Client: I have a 67-residue minibinder for a transcriptional repressor from Alphaproteobacteria. How does it sit on the target?

Target sequence: MIKTQKHAAPELTEKQNLVMETLTKAERPLGAYSILDALRDDGFRAPLQVYRTLDQLITLGMVHRLESLNAYTVCQLDNCGTKNSQNASFVICERCGLVEELAHSNVEDTVSLLLTNFDFRPTKTAIEIRGFCAACQS

Starting design: SAEERLMYRVYVEGTALKRRLRAQGAGEEEFKRIMRAFLRRMLKQMPGATDAYIAARTEEQLAELEQ

Here is the predicted structure of the unmutated complex.
């Protein structure tokens, strides 16, 4: 049988796919130990295995780390895999836990303004804004 | 948790140390000696860790960082 259409093969290893599936199903940020617990029977037995896999996914632009939560989430923007994956900005609701990613262009413009008159070239920017979402403000 | 934050630091700092040792051409015996010393120092910070726990976890984490 001759293939008449070329499909992009999955670029992810088995472990990378498992972590992505776990994060996608959770629909909320998960810490490395929650991921490890979910994948214990799938070849993950140590937290460093999870961290290595997450770091690979972050490098690929598919996952972001939330420093304030010590947790990870799937990238929600349309072109995450085609841009610098090290720049990520989020709002985090302190009441319900909602996490939403801010648009890259707004972040880049804001960082440029903050660095006005600074002789500094940023290589990684992370912005996390804690507060209350619309539903939790009343 | 404190344990989760510590193990994240073990990963980040351990990976950086591994990369420096490999770039310097460290032999396997020297690599393991230096990595074990690093891991023991980090794991001593684990609340309630005994010497036996630290020794066992050091070997576990060394195996993971060697990859």
């Amino acid at each position: 049988m001759i293939k008449t259409q070329k499909h992009a093969a999955p670029e992810l290893t088995e472990k990378q796919n498992l972590v992505m599936e776990t994060l996608t199903k959770a629909e909320r940020p998960l810490g490395a130990y929650s991921i490890l617990d979910a994948l214990r029977d799938d070849g993950f037995r140590a937290p460093l295995q999870v961290y290595r896999t997450l770091d690979q996914l972050i490098t690929l632009g598919m996952v972001h780390r939330l420093e304030s939560l010590n947790a990870y989430t799937v990238c929600q923007l349309d072109n995450c895999g085609t841009k610098n994956s090290q720049n990520a900005s989020f709002v985090i609701c302190e009441r319900c836990g909602l996490v939403e990613e801010l648009a890259h262009s707004n972040v880049e413009d804001t960082v440029s303004l903050l660095l006005t008159n600074f002789d500094f070239r940023p290589t990684k920017t992370a912005i996390e804004i804690r507060g209350f979402c619309a539903a939790c403000q009343s | 948790s404190a344990e989760e934050r510590l193990m994240y630091r073990v990963y980040v700092e351990g990976t950086a140390l591994k990369r420096r040792l490999r770039a310097q051409g460290a032999g396997e015996e020297e690599f393991k000696r230096i990595m074990r010393a690093f891991l023991r120092r980090m794991l001593k910070q684990m609340p309630g860790a005994t010497d036996a726990y630290i020794a066992a976890r050091t070997e576990e984490q060394l195996a993971e960082l060697e990859q």

Consultant: Its first and third helices form the interface. On helix 1, E3, E4 and M7 gather around target Y33, while R5, Y8 and Y11 spread over target N70, R65, Y51, R52 and D55. From helix 3, Q61, E64 and L65 surround target L48. All the structures and outcomes we discuss are model predictions, plausible but untested by experiment.

Client: Taking this as the parent sequence, what does M7N do? The methionine rests against target Y33 and P47.

Consultant: The modelled interface deteriorates sharply, and the variant has no reliable placement on the target. Asparagine is shorter and polar, so it probably cannot replace methionine's flexible, nonpolar contact with those rings.

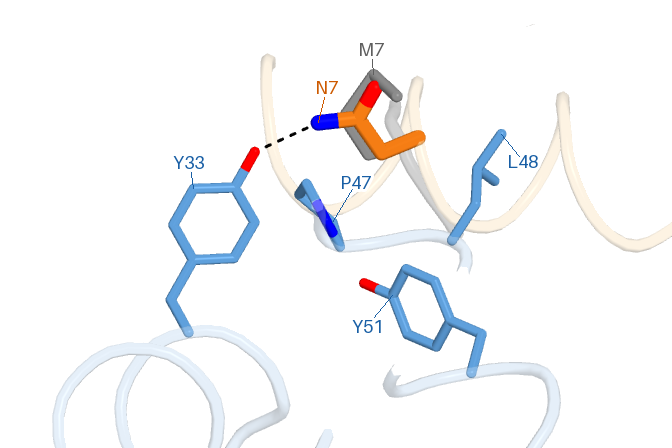
M7N beside target Y33, P47, L48 and Y51, with the old side chain gray, the new one orange and target residues blue. Here and below, any dashes link polar atoms that lie close in one sampled model; a bond that most other predictions lack is treated as absent in the text.

Client: And Y8F? That tyrosine lies against target Y51 and R65.

Consultant: There is a large deterioration, leaving the binding pose uncertain. Only the hydroxyl is removed, which suggests that this site beside an arginine needs a polar tip on the ring.

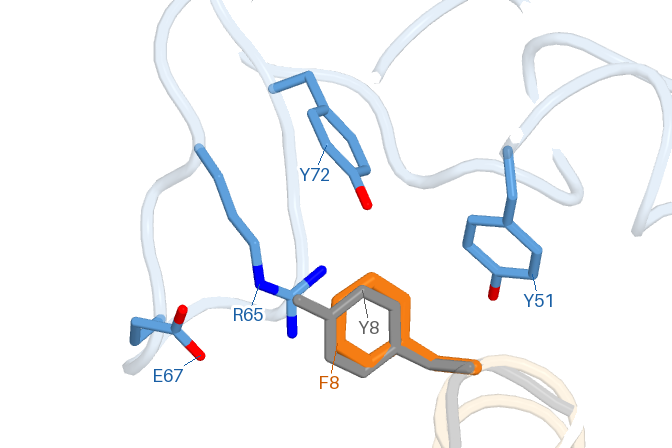
Y8F, overlaid on the parent's pose, near target Y51, R65, E67 and Y72.

Client: What about M7F+R22K+E64D? M7 meets target Y33 and P47, and R22 has no lasting target contact. E64 lies along target A46, L48 and Q49 and forms a salt bridge with R52.

Consultant: The modelled interface deteriorates badly, with no dependable docking. A rigid ring at 7 or a shorter acid at 64 could be responsible, but this variant cannot separate them.

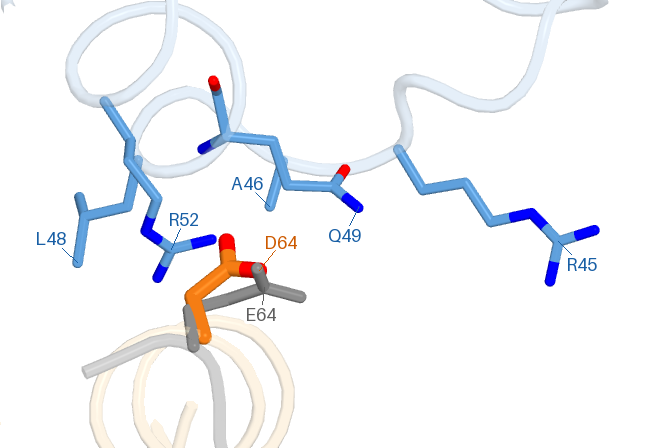
E64D with target A46, L48, Q49 and R52.

Client: How does E4Y fare? The glutamate hydrogen-bonds to the backbone of target A32 and Y33.

Consultant: It brings a steep deterioration, and the binder finds no convincing position. A carboxylate is well suited to accepting hydrogen bonds from backbone amides, and a bulky tyrosine presumably cannot reproduce that fit.

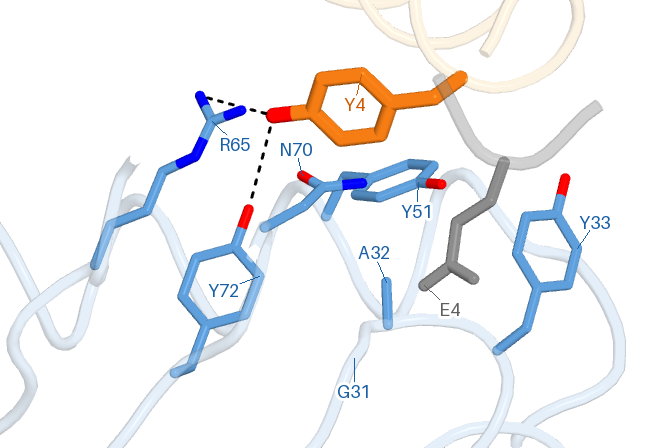
E4Y among target G31, A32, Y33 and Y51.

Client: Take E64R+L65M. Both binder residues touch target L48, and E64 pairs with target R52.

Consultant: The modelled interface deteriorates greatly, and no pose can be trusted. Arginine would replace an attraction to R52 with repulsion, a plausible cause, although the methionine may contribute.

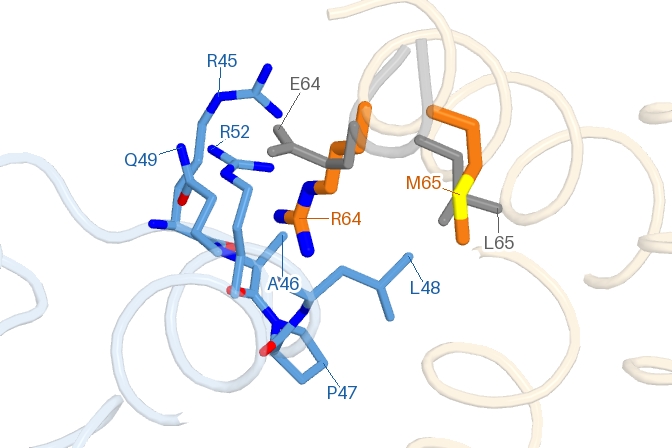
E64R+L65M, overlaid on the parent's pose, near target A46, L48, Q49 and R52.

Client: What happens with L65F? The leucine's only partner is target L48.

Consultant: The modelled interface improves, and this becomes the parent sequence. Phenylalanine keeps the contact with L48, while binder V10 loses its own. The broader nonpolar face probably covers that leucine better.

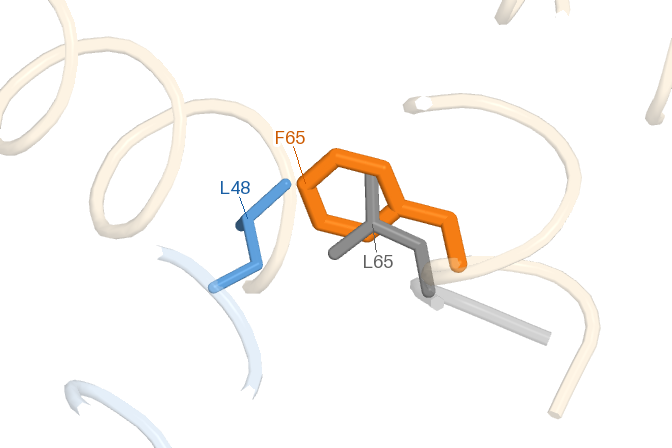
L65F beside target L48.

Client: How about M7F+A37R? M7 now leans on target Y33, while A37, in helix 2, has no regular partner on the target.

Consultant: The deterioration is large. F7 touches target P47 instead of Y33, and binder Y8 loses a hydrogen bond that it makes to target R65 in this parent. R37 stays clear of the target. The ring may be displacing helix 1, but its effect is not isolated.

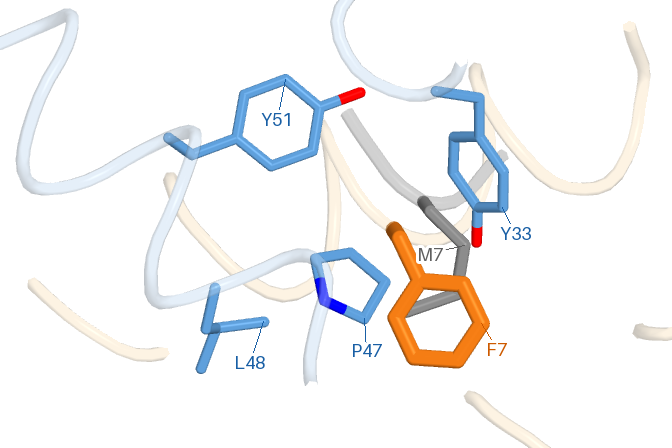
M7F with target Y33, P47, L48 and Y51.

Client: And M7Y+Y8E? These alter the methionine on target Y33 and the tyrosine on target Y51 and R65.

Consultant: The modelled interface deteriorates severely, with no settled pose. Glutamate might seem a good partner for R65, but it gives up the ring against Y51. Position 7 also gains bulk, so either change could be the cause.

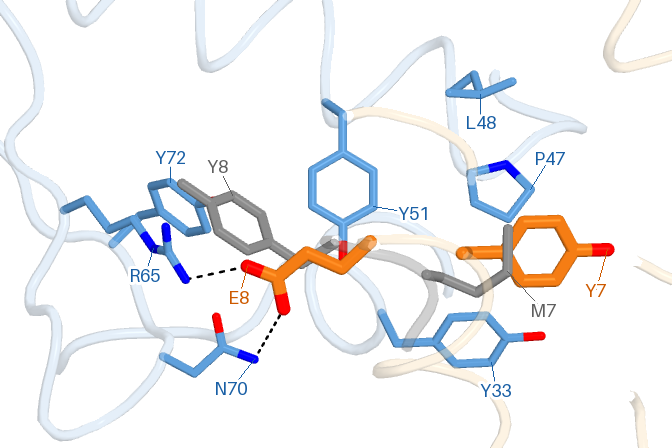
M7Y+Y8E near target Y33, P47, Y51 and R65.

Client: What does E4A give? Again, the glutamate bonds to the target backbone at A32 and Y33.

Consultant: A major deterioration, without a credible docked structure. Since a small side chain fares poorly as well as a large one, crowding alone is an unlikely explanation. The carboxylate's hydrogen bonds appear to matter.

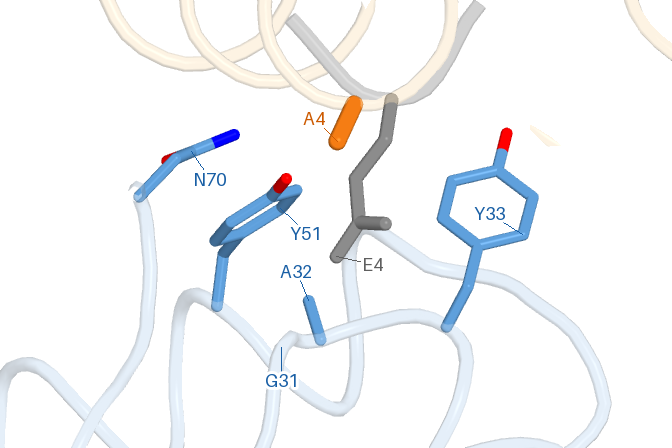
E4A near target G31, A32, Y33 and Y51.

Client: Consider E4I+Y8P+F65Y. E4 holds the target backbone, Y8 meets target Y51 and R65, and F65 covers target L48.

Consultant: The modelled interface deteriorates heavily, and the binder's placement is unresolved. Isoleucine has no side-chain hydrogen bonds to offer, and proline both removes a ring and tends to break helices. Against that background, the tyrosine at 65 cannot be judged.

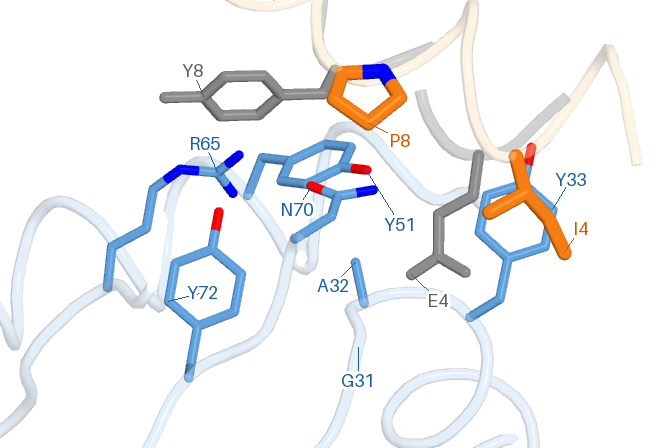
E4I+Y8P, overlaid on the parent's pose, near target A32, Y33, Y51 and R65.

Client: What about Q45E+R57L? Q45 is in the binder's helix 2 and R57 in helix 3, and neither keeps contact with the target.

Consultant: Here the modelled interface improves, and both changes enter the parent sequence. Neither new residue engages the target, though binder E64 regains a contact with target A46. The contacts do not really explain the gain. A subtle shift in the helices or a more negative charge facing a basic patch might.

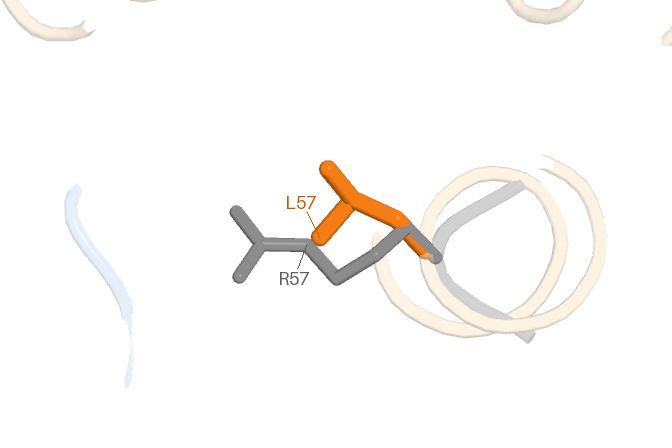
R57L, with no target residue close enough to be drawn.

Client: And E3H? That glutamate lies against target Y33 and hydrogen-bonds to it.

Consultant: The modelled interface deteriorates. Histidine keeps a hydrogen bond to Y33 but loses the packing, and binder E64 drops a hydrogen bond to target Q49. Glutamate's flexible stem probably fits along the ring better.

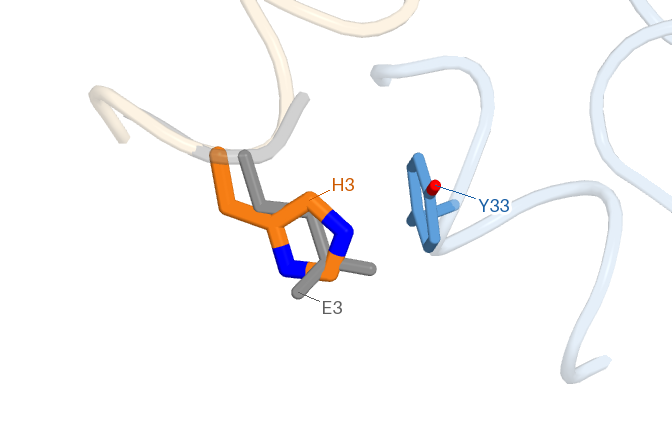
E3H beside target Y33.

Client: How does Y8L do? The tyrosine contacts target Y51 and R65, with a hydrogen bond to the latter.

Consultant: It causes a drastic deterioration, and no clear pose emerges. As with phenylalanine, nonpolar bulk seems insufficient here, and leucine lacks both the ring and the hydroxyl.

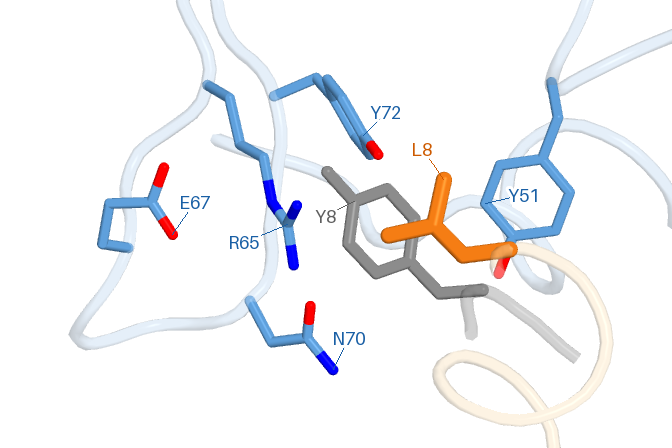
Y8L among target Y51, R65, N70 and Y72.

Client: Take Y8A+Y11I+F65L. Y8 sits on target Y51 and R65, and F65 on target L48. Y11 spans target Y51, R52 and D55, hydrogen-bonding to D55.

Consultant: The modelled interface deteriorates markedly, with no trustworthy arrangement of the chains. Three aromatic rings go at once. Given the earlier results at position 8, that change might suffice, so we learn little about Y11.

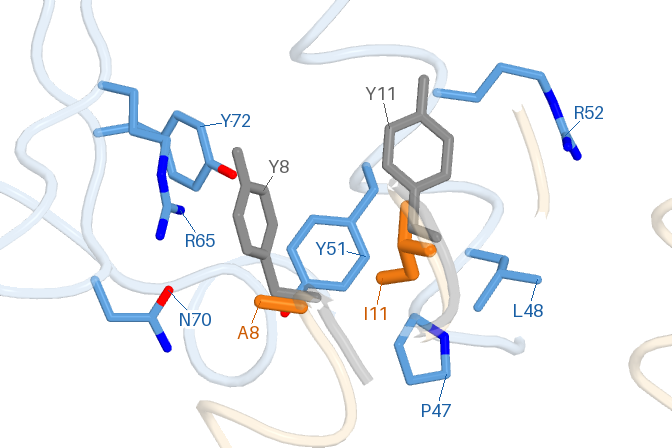
Y8A+Y11I, overlaid on the parent's pose, near target L48, Y51, R52 and R65.

Client: What of R36F+A55E+E64D? R36 and A55 have no persistent target contacts. E64 touches target A46, L48 and Q49, with a hydrogen bond to Q49 and the salt bridge to R52.

Consultant: This variant deteriorates relative to the parent sequence. D64 retains L48 and the salt bridge but loses A46 and Q49, while F36 and E55 stay off the target. Aspartate seems to have the charge without the reach, though the other changes may share the blame.

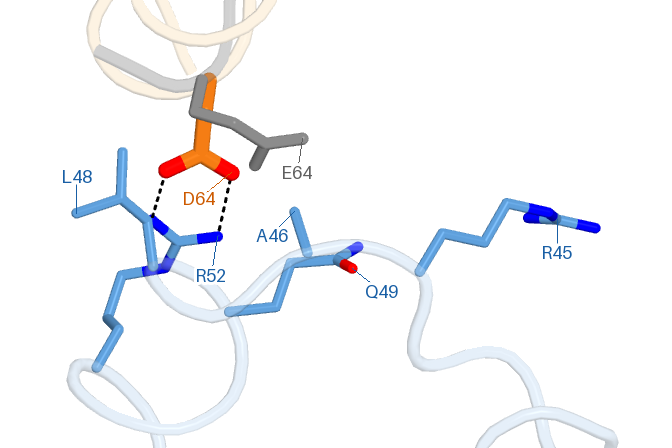
E64D near target A46, L48, Q49 and R52.

Client: And Y11F+E64Q+F65Y? Y11 hydrogen-bonds to target D55, E64 pairs with target R52, and F65 rests on target L48.

Consultant: The modelled interface deteriorates by a wide margin. F11 still lies against Y51, R52 and D55 and adds L48, but the hydrogen bond is gone. Q64 loses the salt bridge, and Y65 stays on L48. With so much packing preserved, the missing polar interactions are the likely cause, though no single change is isolated.

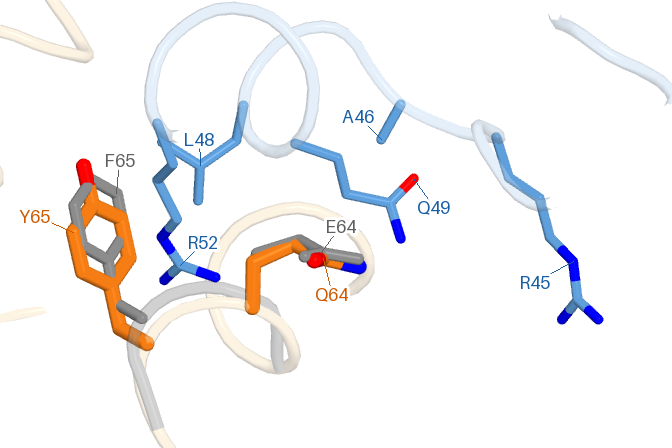
E64Q+F65Y near target A46, L48, Q49 and R52.

Client: What does I34T+R40K+Q61I do? I34 and R40, in helix 2, have no consistent target partners, and Q61 touches target L48.

Consultant: The modelled interface improves, and all three join the parent sequence. I61 sits against L48, T34 and K40 remain off the target, and binder R5 gains a hydrogen bond to the backbone of target E67. A nonpolar neighbour plausibly suits L48 better than glutamine does, but the credit belongs to the set.

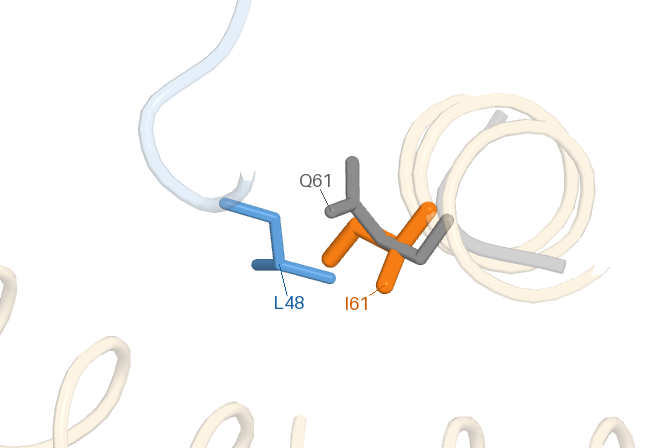
Q61I beside target L48.

Client: How about E3D+R5N? E3 bonds to and lies against target Y33. R5 touches target N70 and hydrogen-bonds to the backbone of target E67 and S68, close to the like charge of target R65.

Consultant: The result is a deterioration. D3 no longer holds Y33, and N5 trades the backbone bonds for a hydrogen bond to N70. Both side chains are shorter, and the lost reach apparently outweighs any relief from repulsion.

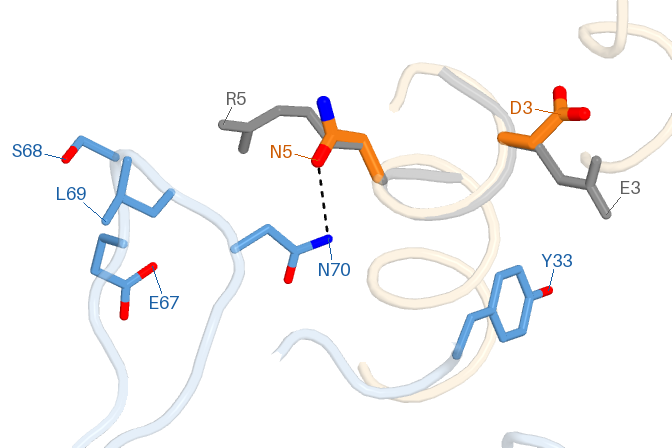
E3D+R5N with target Y33, E67, S68 and N70.

Client: Which design comes out best overall?

Consultant: It is the one carrying I34T+R40K+Q45E+R57L+Q61I+L65F. Its modelled interface is greatly improved over the start and is predicted with confidence.

Final design: SAEERLMYRVYVEGTALKRRLRAQGAGEEEFKRTMRAFLKRMLKEMPGATDAYIAALTEEILAEFEQ

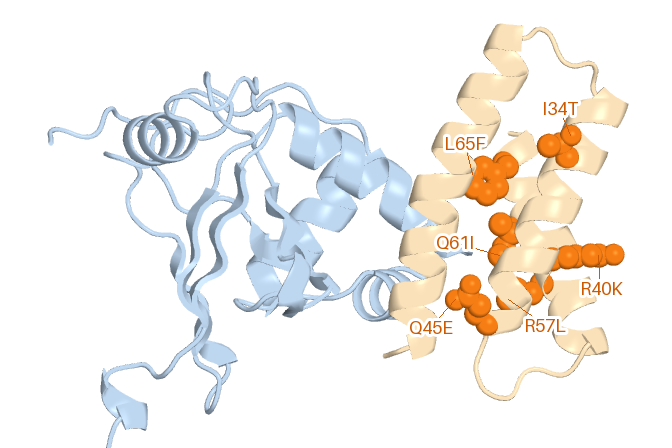
The final complex, with the target pale blue, the binder pale orange and side chains that differ from the start as orange spheres.

Client: So what does this target want from a binder?

Consultant: On helix 1, the predictions favor glutamate at 4 for the backbone of target A32 and Y33, a flexible methionine at 7 against Y33, and tyrosine at 8, with its ring on target Y51 and its hydroxyl available to target R65. Single changes at each of these positions are very costly. Glutamate is also preferred at 3. Variants with several changes give weaker support to a long arginine at 5, reaching the target backbone at E67 and S68, and to tyrosine at 11, bonding to target D55.

On helix 3, they favor nonpolar cover for target L48, from phenylalanine at 65 and probably isoleucine at 61. Beside these, glutamate at 64 appears to have both the length for target Q49 and the charge for target R52. They disfavor removing the acid at 4, putting asparagine or probably a ring at 7, replacing the tyrosine at 8 even with phenylalanine, and, more tentatively, shortening, neutralizing or reversing the acid at 64.